Helical minibinder substitutions against ketosteroid isomerase

A methionine with an aspartate as its immediate neighbor is the landmark of this site on ketosteroid isomerase from Actinomycetes. A second methionine lies on another helix, followed by a loop. Every structure and effect described here was computed, and no binding measurements were involved.

Target sequence: MTTPLQTLSSYNDALAAGDMDAFVALLAPEIVWHQPGSHPLSGDHTGPGAVLDLLGGFMTASAGTFQVRPTDAPRVNGDLVALPVEFSGAREGRADLAMAGTDLFRISGGLIREVWLFSADQDVENAFWA

Starting binder, 75 residues: SFFGNLTPEQRELLEELRKLKRFYFAMKQQHFNQLEENKEKGLDTPEEREKIYKKMRNMLKYFVREAEKILEALQ

The binder's first helix lay along the target from Asp53 to Phe66, and its second faced target Ala16 to Asp21. Each mutant was compared with the reference, the best design up to that point, which was initially the starting binder.

The first mutant changed binder Arg65 to Tyr, removing a second-helix residue that formed a salt bridge with target Asp21. This was predicted to be severely damaging. The mutant could not be placed reliably on the target, probably because a neutral aromatic ring cannot supply the charge that pairs with the aspartate.

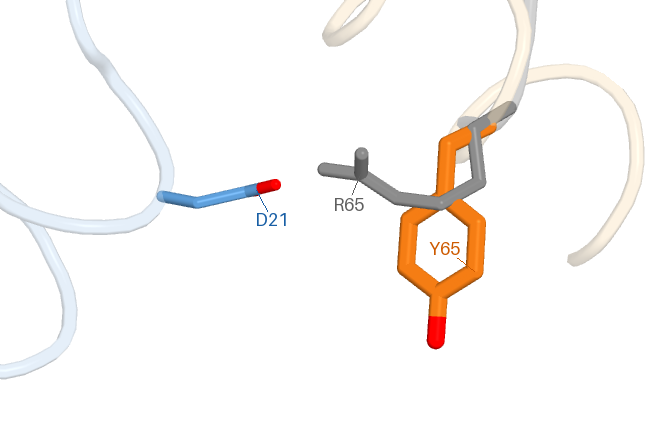
Arg65 to Tyr near target Asp21, with the old side chain in gray, the new one in orange and target residues in blue. Dashes in these pictures mark polar contacts in a single prediction; the description keeps to bonds found in a majority of the models.

Binder Arg22, on the first helix, only grazed target Thr60. Changing Arg22 to Phe was predicted to be damaging, and the binding mode became uncertain. So light a contact explains little, though a hydrophobic ring may be ill suited to a position at the rim.

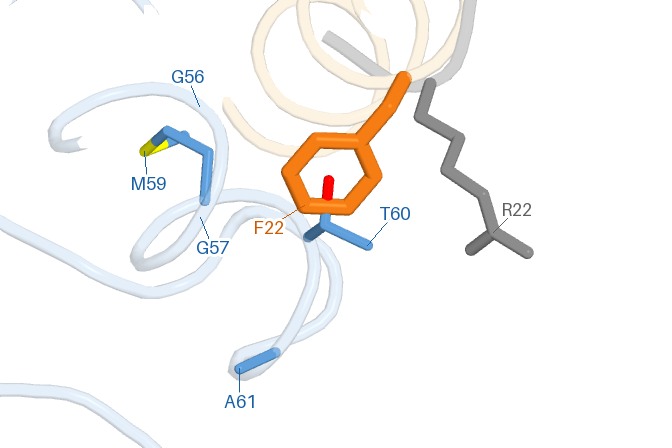
Arg22 to Phe, laid onto the earlier design's pose, with target Gly56, Gly57, Met59, Thr60 and Ala61.

Binder Arg22 to Ile put a smaller, branched side chain in place of the arginine brushing target Thr60. The substitution was predicted to be damaging and gave no dependable complex. With the phenylalanine result, this suggested that lost polarity mattered more than shape.

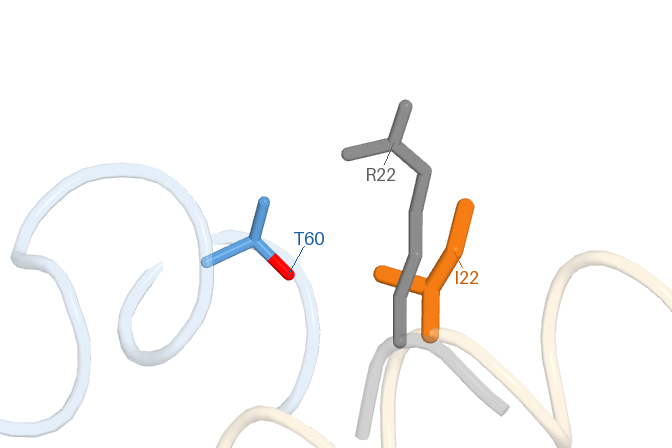
Arg22 to Ile beside target Thr60.

Binder Ala26 to Gln enlarged a first-helix residue that rested against target Met59. The prediction was damaging, with no clear placement of the binder. Alanine probably lets the helix approach the methionine closely, leaving little room for a longer, polar side chain.

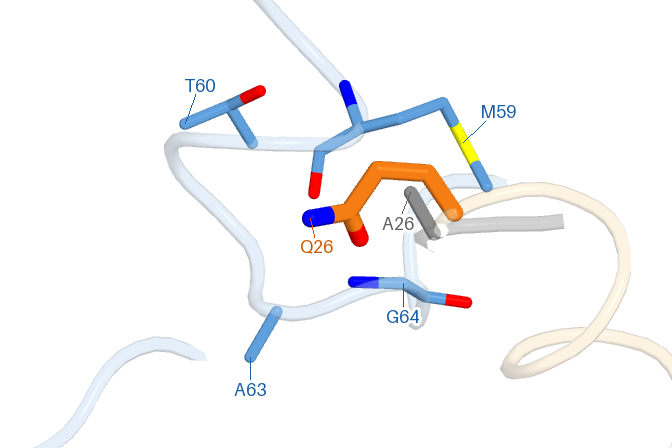
Ala26 to Gln with target Met59, Thr60, Ala63 and Gly64.

Binder Arg22 to Lys exchanged the residue skimming target Thr60 for another long cation. It was predicted to be tolerated, without gain, so the reference stayed. Lysine made the same faint contact, presumably preserving the polar character of the position.

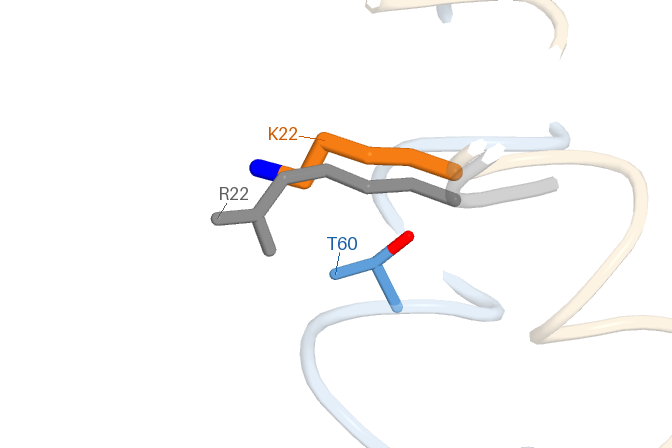
Arg22 to Lys beside target Thr60.

Binder Gln30, on the first helix, lay against target Met59 and Gly64 and hydrogen-bonded to the backbone of Gly64 and Phe66. Gln30 to Tyr was predicted to be damaging. No trustworthy arrangement emerged. A glutamine amide can both donate and accept backbone hydrogen bonds, and a bulky phenol probably could not match its geometry.

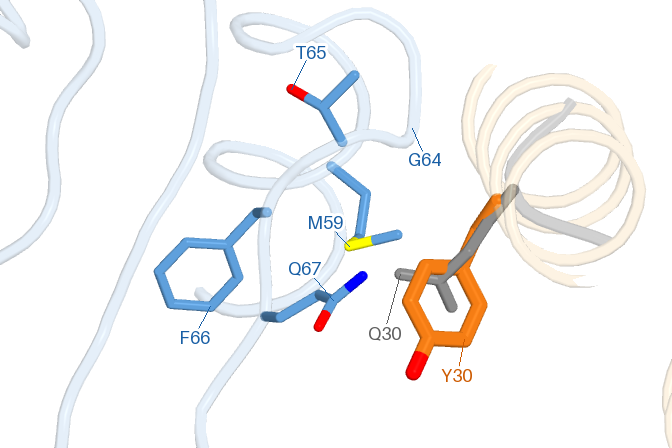
Gln30 to Tyr with target Met59, Gly64, Thr65, Phe66 and Gln67.

Binder Met59 to Leu altered a second-helix residue that pressed against target Met20. It was predicted to be tolerated but was not kept. Leucine had no persistent contact with the target. Elsewhere, binder Phe23 gained target Leu52, and binder Asn33 formed hydrogen bonds to the backbone of target Ala63 and Gly64, which may have offset the loss.

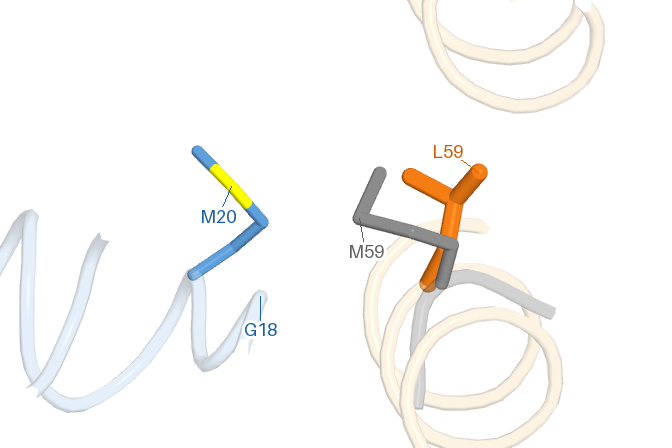
Binder Met59 to Leu with target Gly18 and Met20.

Binder Lys19 to Leu replaced a first-helix residue that both lay against target Asp53 and formed a salt bridge with it. The predicted effect was damaging, and the binder's position became doubtful. Leucine offers aliphatic surface but no charge, so the ion pair was probably the valuable part.

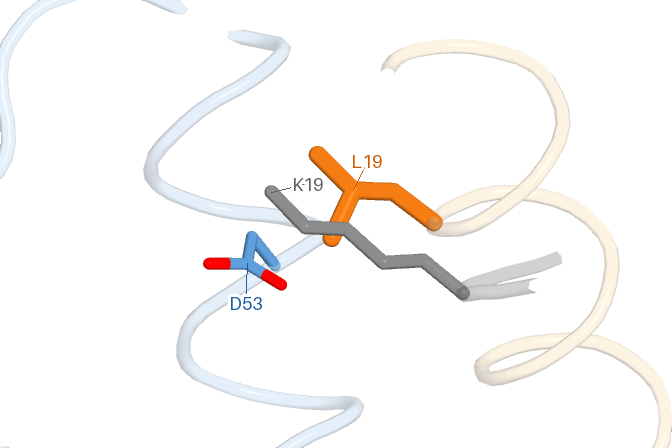
Lys19 to Leu near target Asp53.

Binder Phe23 reached from the first helix to target Met20, Leu55 and Gly56. Phe23 to Leu was predicted to be tolerated, leaving the reference unchanged. Leucine touched target Leu52 instead. Binder Gln29 met target Ala63 and binder Asn33 bonded to the backbone of target Ala63 and Gly64, while binder Asn58 lost its hydrogen bond to target Ala17. The interface apparently traded contacts about evenly around the smaller hydrophobe.

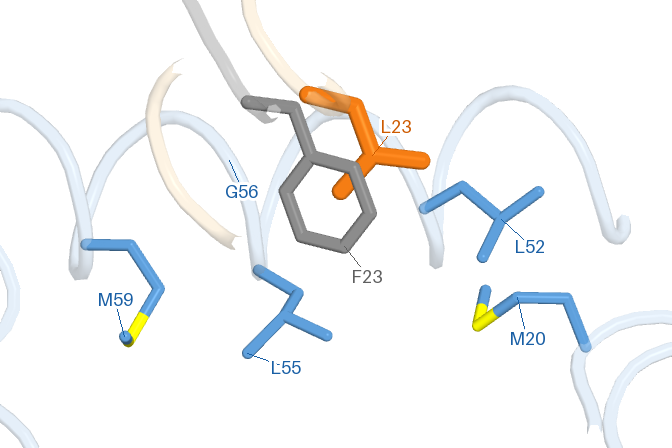
Phe23 to Leu with target Met20, Leu52, Leu55, Gly56 and Met59.

Binder Gln30 to Thr shortened the residue that touched target Met59 and bonded to the backbone of target Gly64 and Phe66. This was predicted to be damaging and left the docking unresolved. Threonine is polar but probably too short to reach the loop. Together with tyrosine, it pointed to a need for glutamine's particular length and amide.

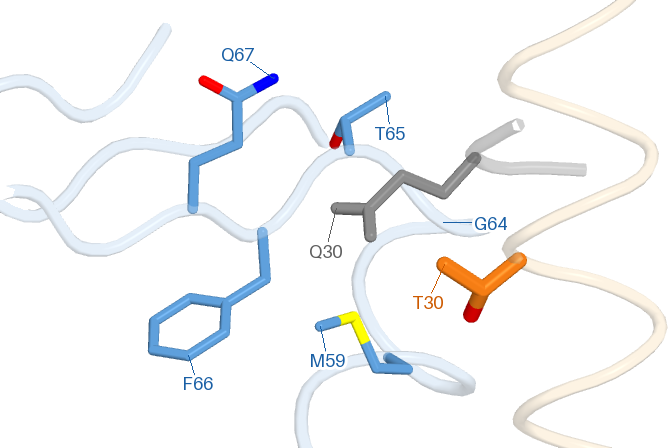
Gln30 to Thr with target Met59, Gly64, Thr65, Phe66 and Gln67.

Binder Lys55, on the second helix, hydrogen-bonded to the backbone of target Ala16. Lys55 to Arg was predicted to be advantageous, and this mutant became the reference. Arginine bonded to the backbone of both target Leu15 and Ala16 and lay against Ala17. Its broad guanidinium group likely suited the carbonyls exposed at the end of this target helix.

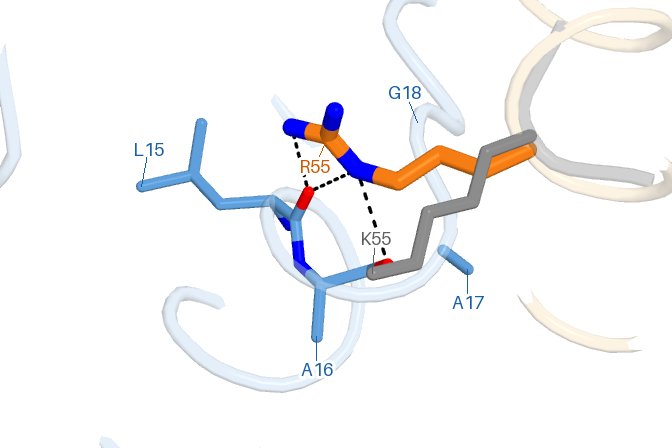
Lys55 to Arg with target Leu15, Ala16, Ala17 and Gly18.

Binder Met59 to Leu was then made in the Arg55 reference, where the methionine touched target Gly18 as well as Met20. Here it was predicted to be severely damaging, and no credible complex was obtained. Arg55 may have settled the helix into a position that relied more on methionine's reach, which would explain why the earlier tolerance did not transfer.

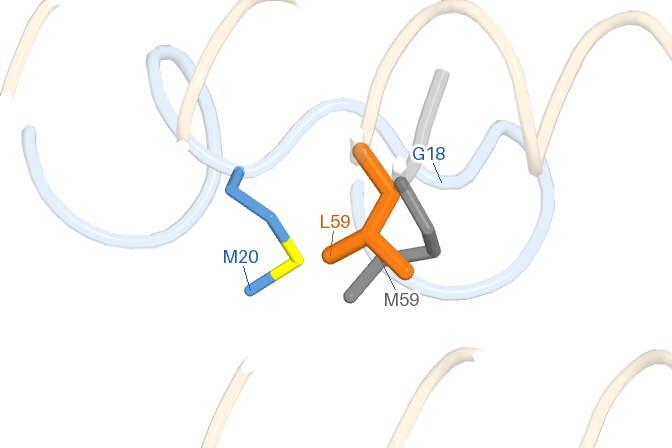
Binder Met59 to Leu in the Arg55 background, with target Gly18 and Met20.

Binder Arg22 now rested against target Thr60, and Arg22 to Asp reversed its charge. The substitution was predicted to be advantageous and was carried forward. Aspartate kept the same contact, so the contacts did not explain the gain. It fitted a preference for polar residues here, and may have eased repulsion among the binder's nearby lysines and arginines.

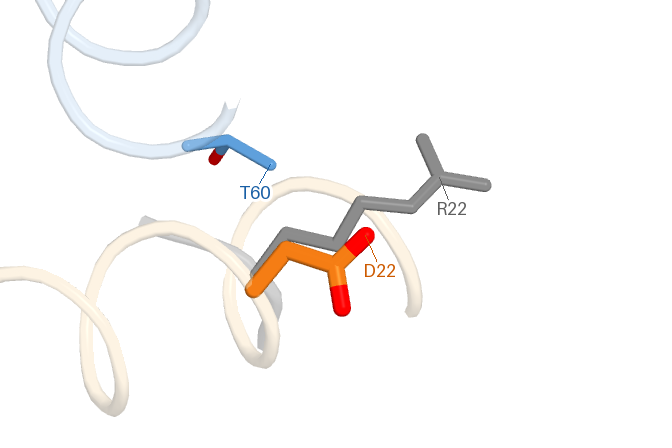
Arg22 to Asp beside target Thr60.

Binder Arg65 to Lys changed the cation in the salt bridge with target Asp21. Predicted to be advantageous, it joined Arg55 and Asp22 in the reference. The salt bridge remained, consistent with a need for positive charge, but the contacts did not reveal why lysine fared better.

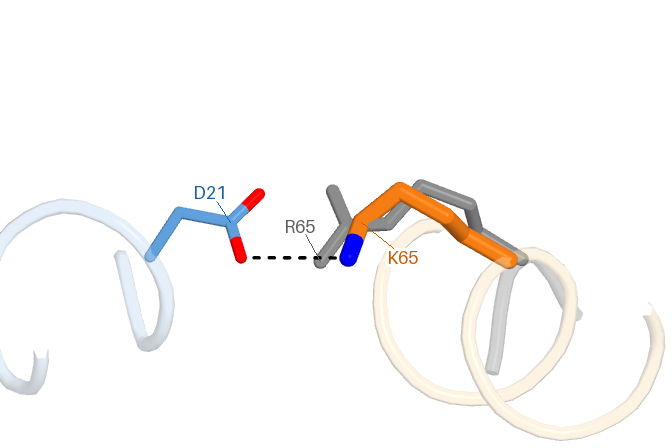
Arg65 to Lys near target Asp21.

In this updated reference, binder Met59 still lay against target Gly18 and Met20. Met59 to Leu was predicted to be severely damaging. Leucine only brushed Gly18. Although binder Tyr62 gained target Asp21, binder Asp22 lost target Thr60, binder Phe23 lost target Met59, and binder Arg55 lost its bond to target Leu15. In the Arg55 background, the shorter, branched side chain seemed to unsettle both helices.

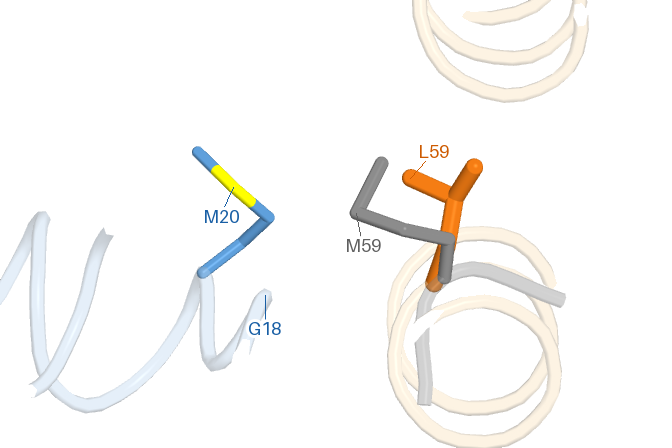
Binder Met59 to Leu in the Asp22, Arg55 and Lys65 background, with target Gly18 and Met20.

Binder Lys61 to Arg concerned a second-helix residue with no lasting target contact. It was predicted to be tolerated and was not adopted. Arginine also stayed clear of the target, so a neutral result for this conservative exchange was unsurprising.

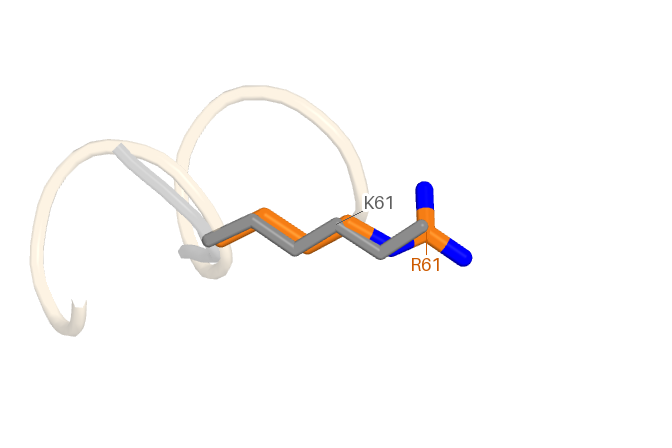
Lys61 to Arg, with no target residue close enough to be drawn.

Binder Arg55 to Asp replaced the residue that bonded to the backbone of target Leu15 and Ala16 and touched Ala17. The outcome was predicted to be severely damaging. Aspartate retained only the Ala17 contact, and binder Met59 lost target Gly18, although binder Gln30 regained a backbone bond to target Gly64. A carboxylate cannot donate hydrogen bonds to carbonyls as lysine and arginine do, and was probably repelled by the helix end.

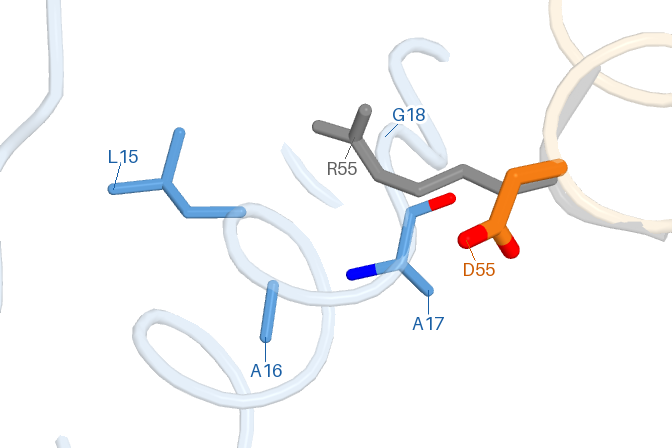
Arg55 to Asp with target Leu15, Ala16, Ala17 and Gly18.

Binder Glu66, on the second helix, held a negative charge close to target Asp21. Glu66 to His was predicted to be tolerated, with no net benefit, and the reference stood. Histidine hydrogen-bonded to Asp21 and binder Tyr62 also reached that residue, but binder Asp22 lost target Thr60. The local gain may have been cancelled by the loss on the other helix.

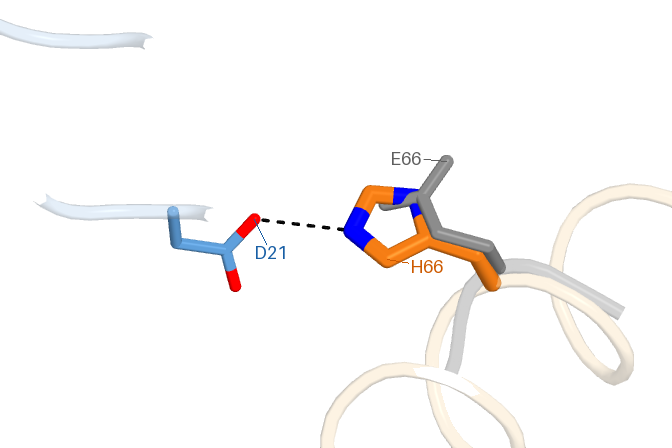
Glu66 to His near target Asp21.

Binder Lys65 to Ala truncated the salt-bridge partner of target Asp21. This was predicted to be damaging. Alanine made no sustained target contact, supporting the inference from tyrosine that this position needs a cation.

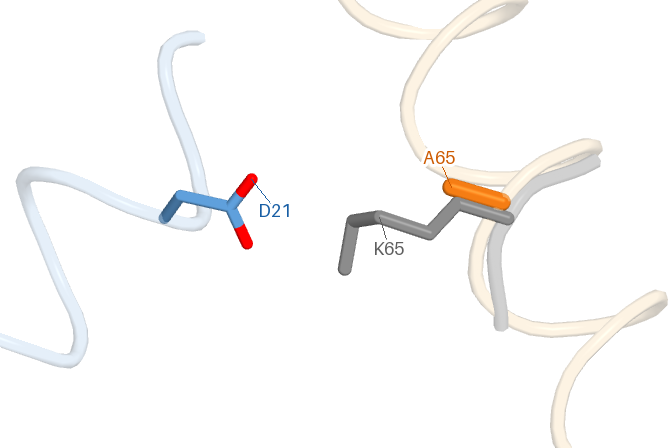
Lys65 to Ala near target Asp21.

The best design overall combined Lys55 to Arg, Arg22 to Asp and Arg65 to Lys. It was predicted to be far better than the starting binder, with a confidently modelled interface.

Final binder: SFFGNLTPEQRELLEELRKLKDFYFAMKQQHFNQLEENKEKGLDTPEEREKIYKRMRNMLKYFVKEAEKILEALQ

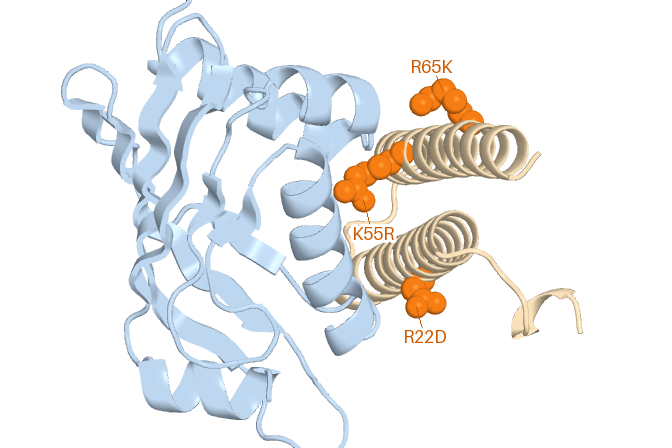
The final complex, with the target in pale blue, the binder in pale orange and the side chains that differ from the start as orange spheres.

The predictions favored a hydrophobic center over the target's two methionines. Binder Phe23, Met59 and Tyr62 covered target Met20, while binder Phe23, Ala26, Met27 and Gln30 met target Met59. Binder position 26 did better with alanine than glutamine, and position 23 accepted leucine in the starting background. Binder position 59 needed methionine rather than leucine once Arg55 was present. Binder Met27 and Tyr62 were never varied, nor was Asn58, which bonded to the backbone of target Ala17.

Around that center, the predictions favored specific polar partners: binder Lys19 for target Asp53, a cation at binder position 65 (preferably lysine) for target Asp21, binder Arg55 for the backbone of target Leu15 and Ala16, and binder Gln30 for the loop backbone at target Phe66. Binder position 22 did best with aspartate, while the exchanges at 61 and 66 made little difference. The changes the predictions argued against were neutral residues at binder positions 19 and 65, hydrophobes at 22, an acid at 55, and a bulkier or shorter replacement for Gln30.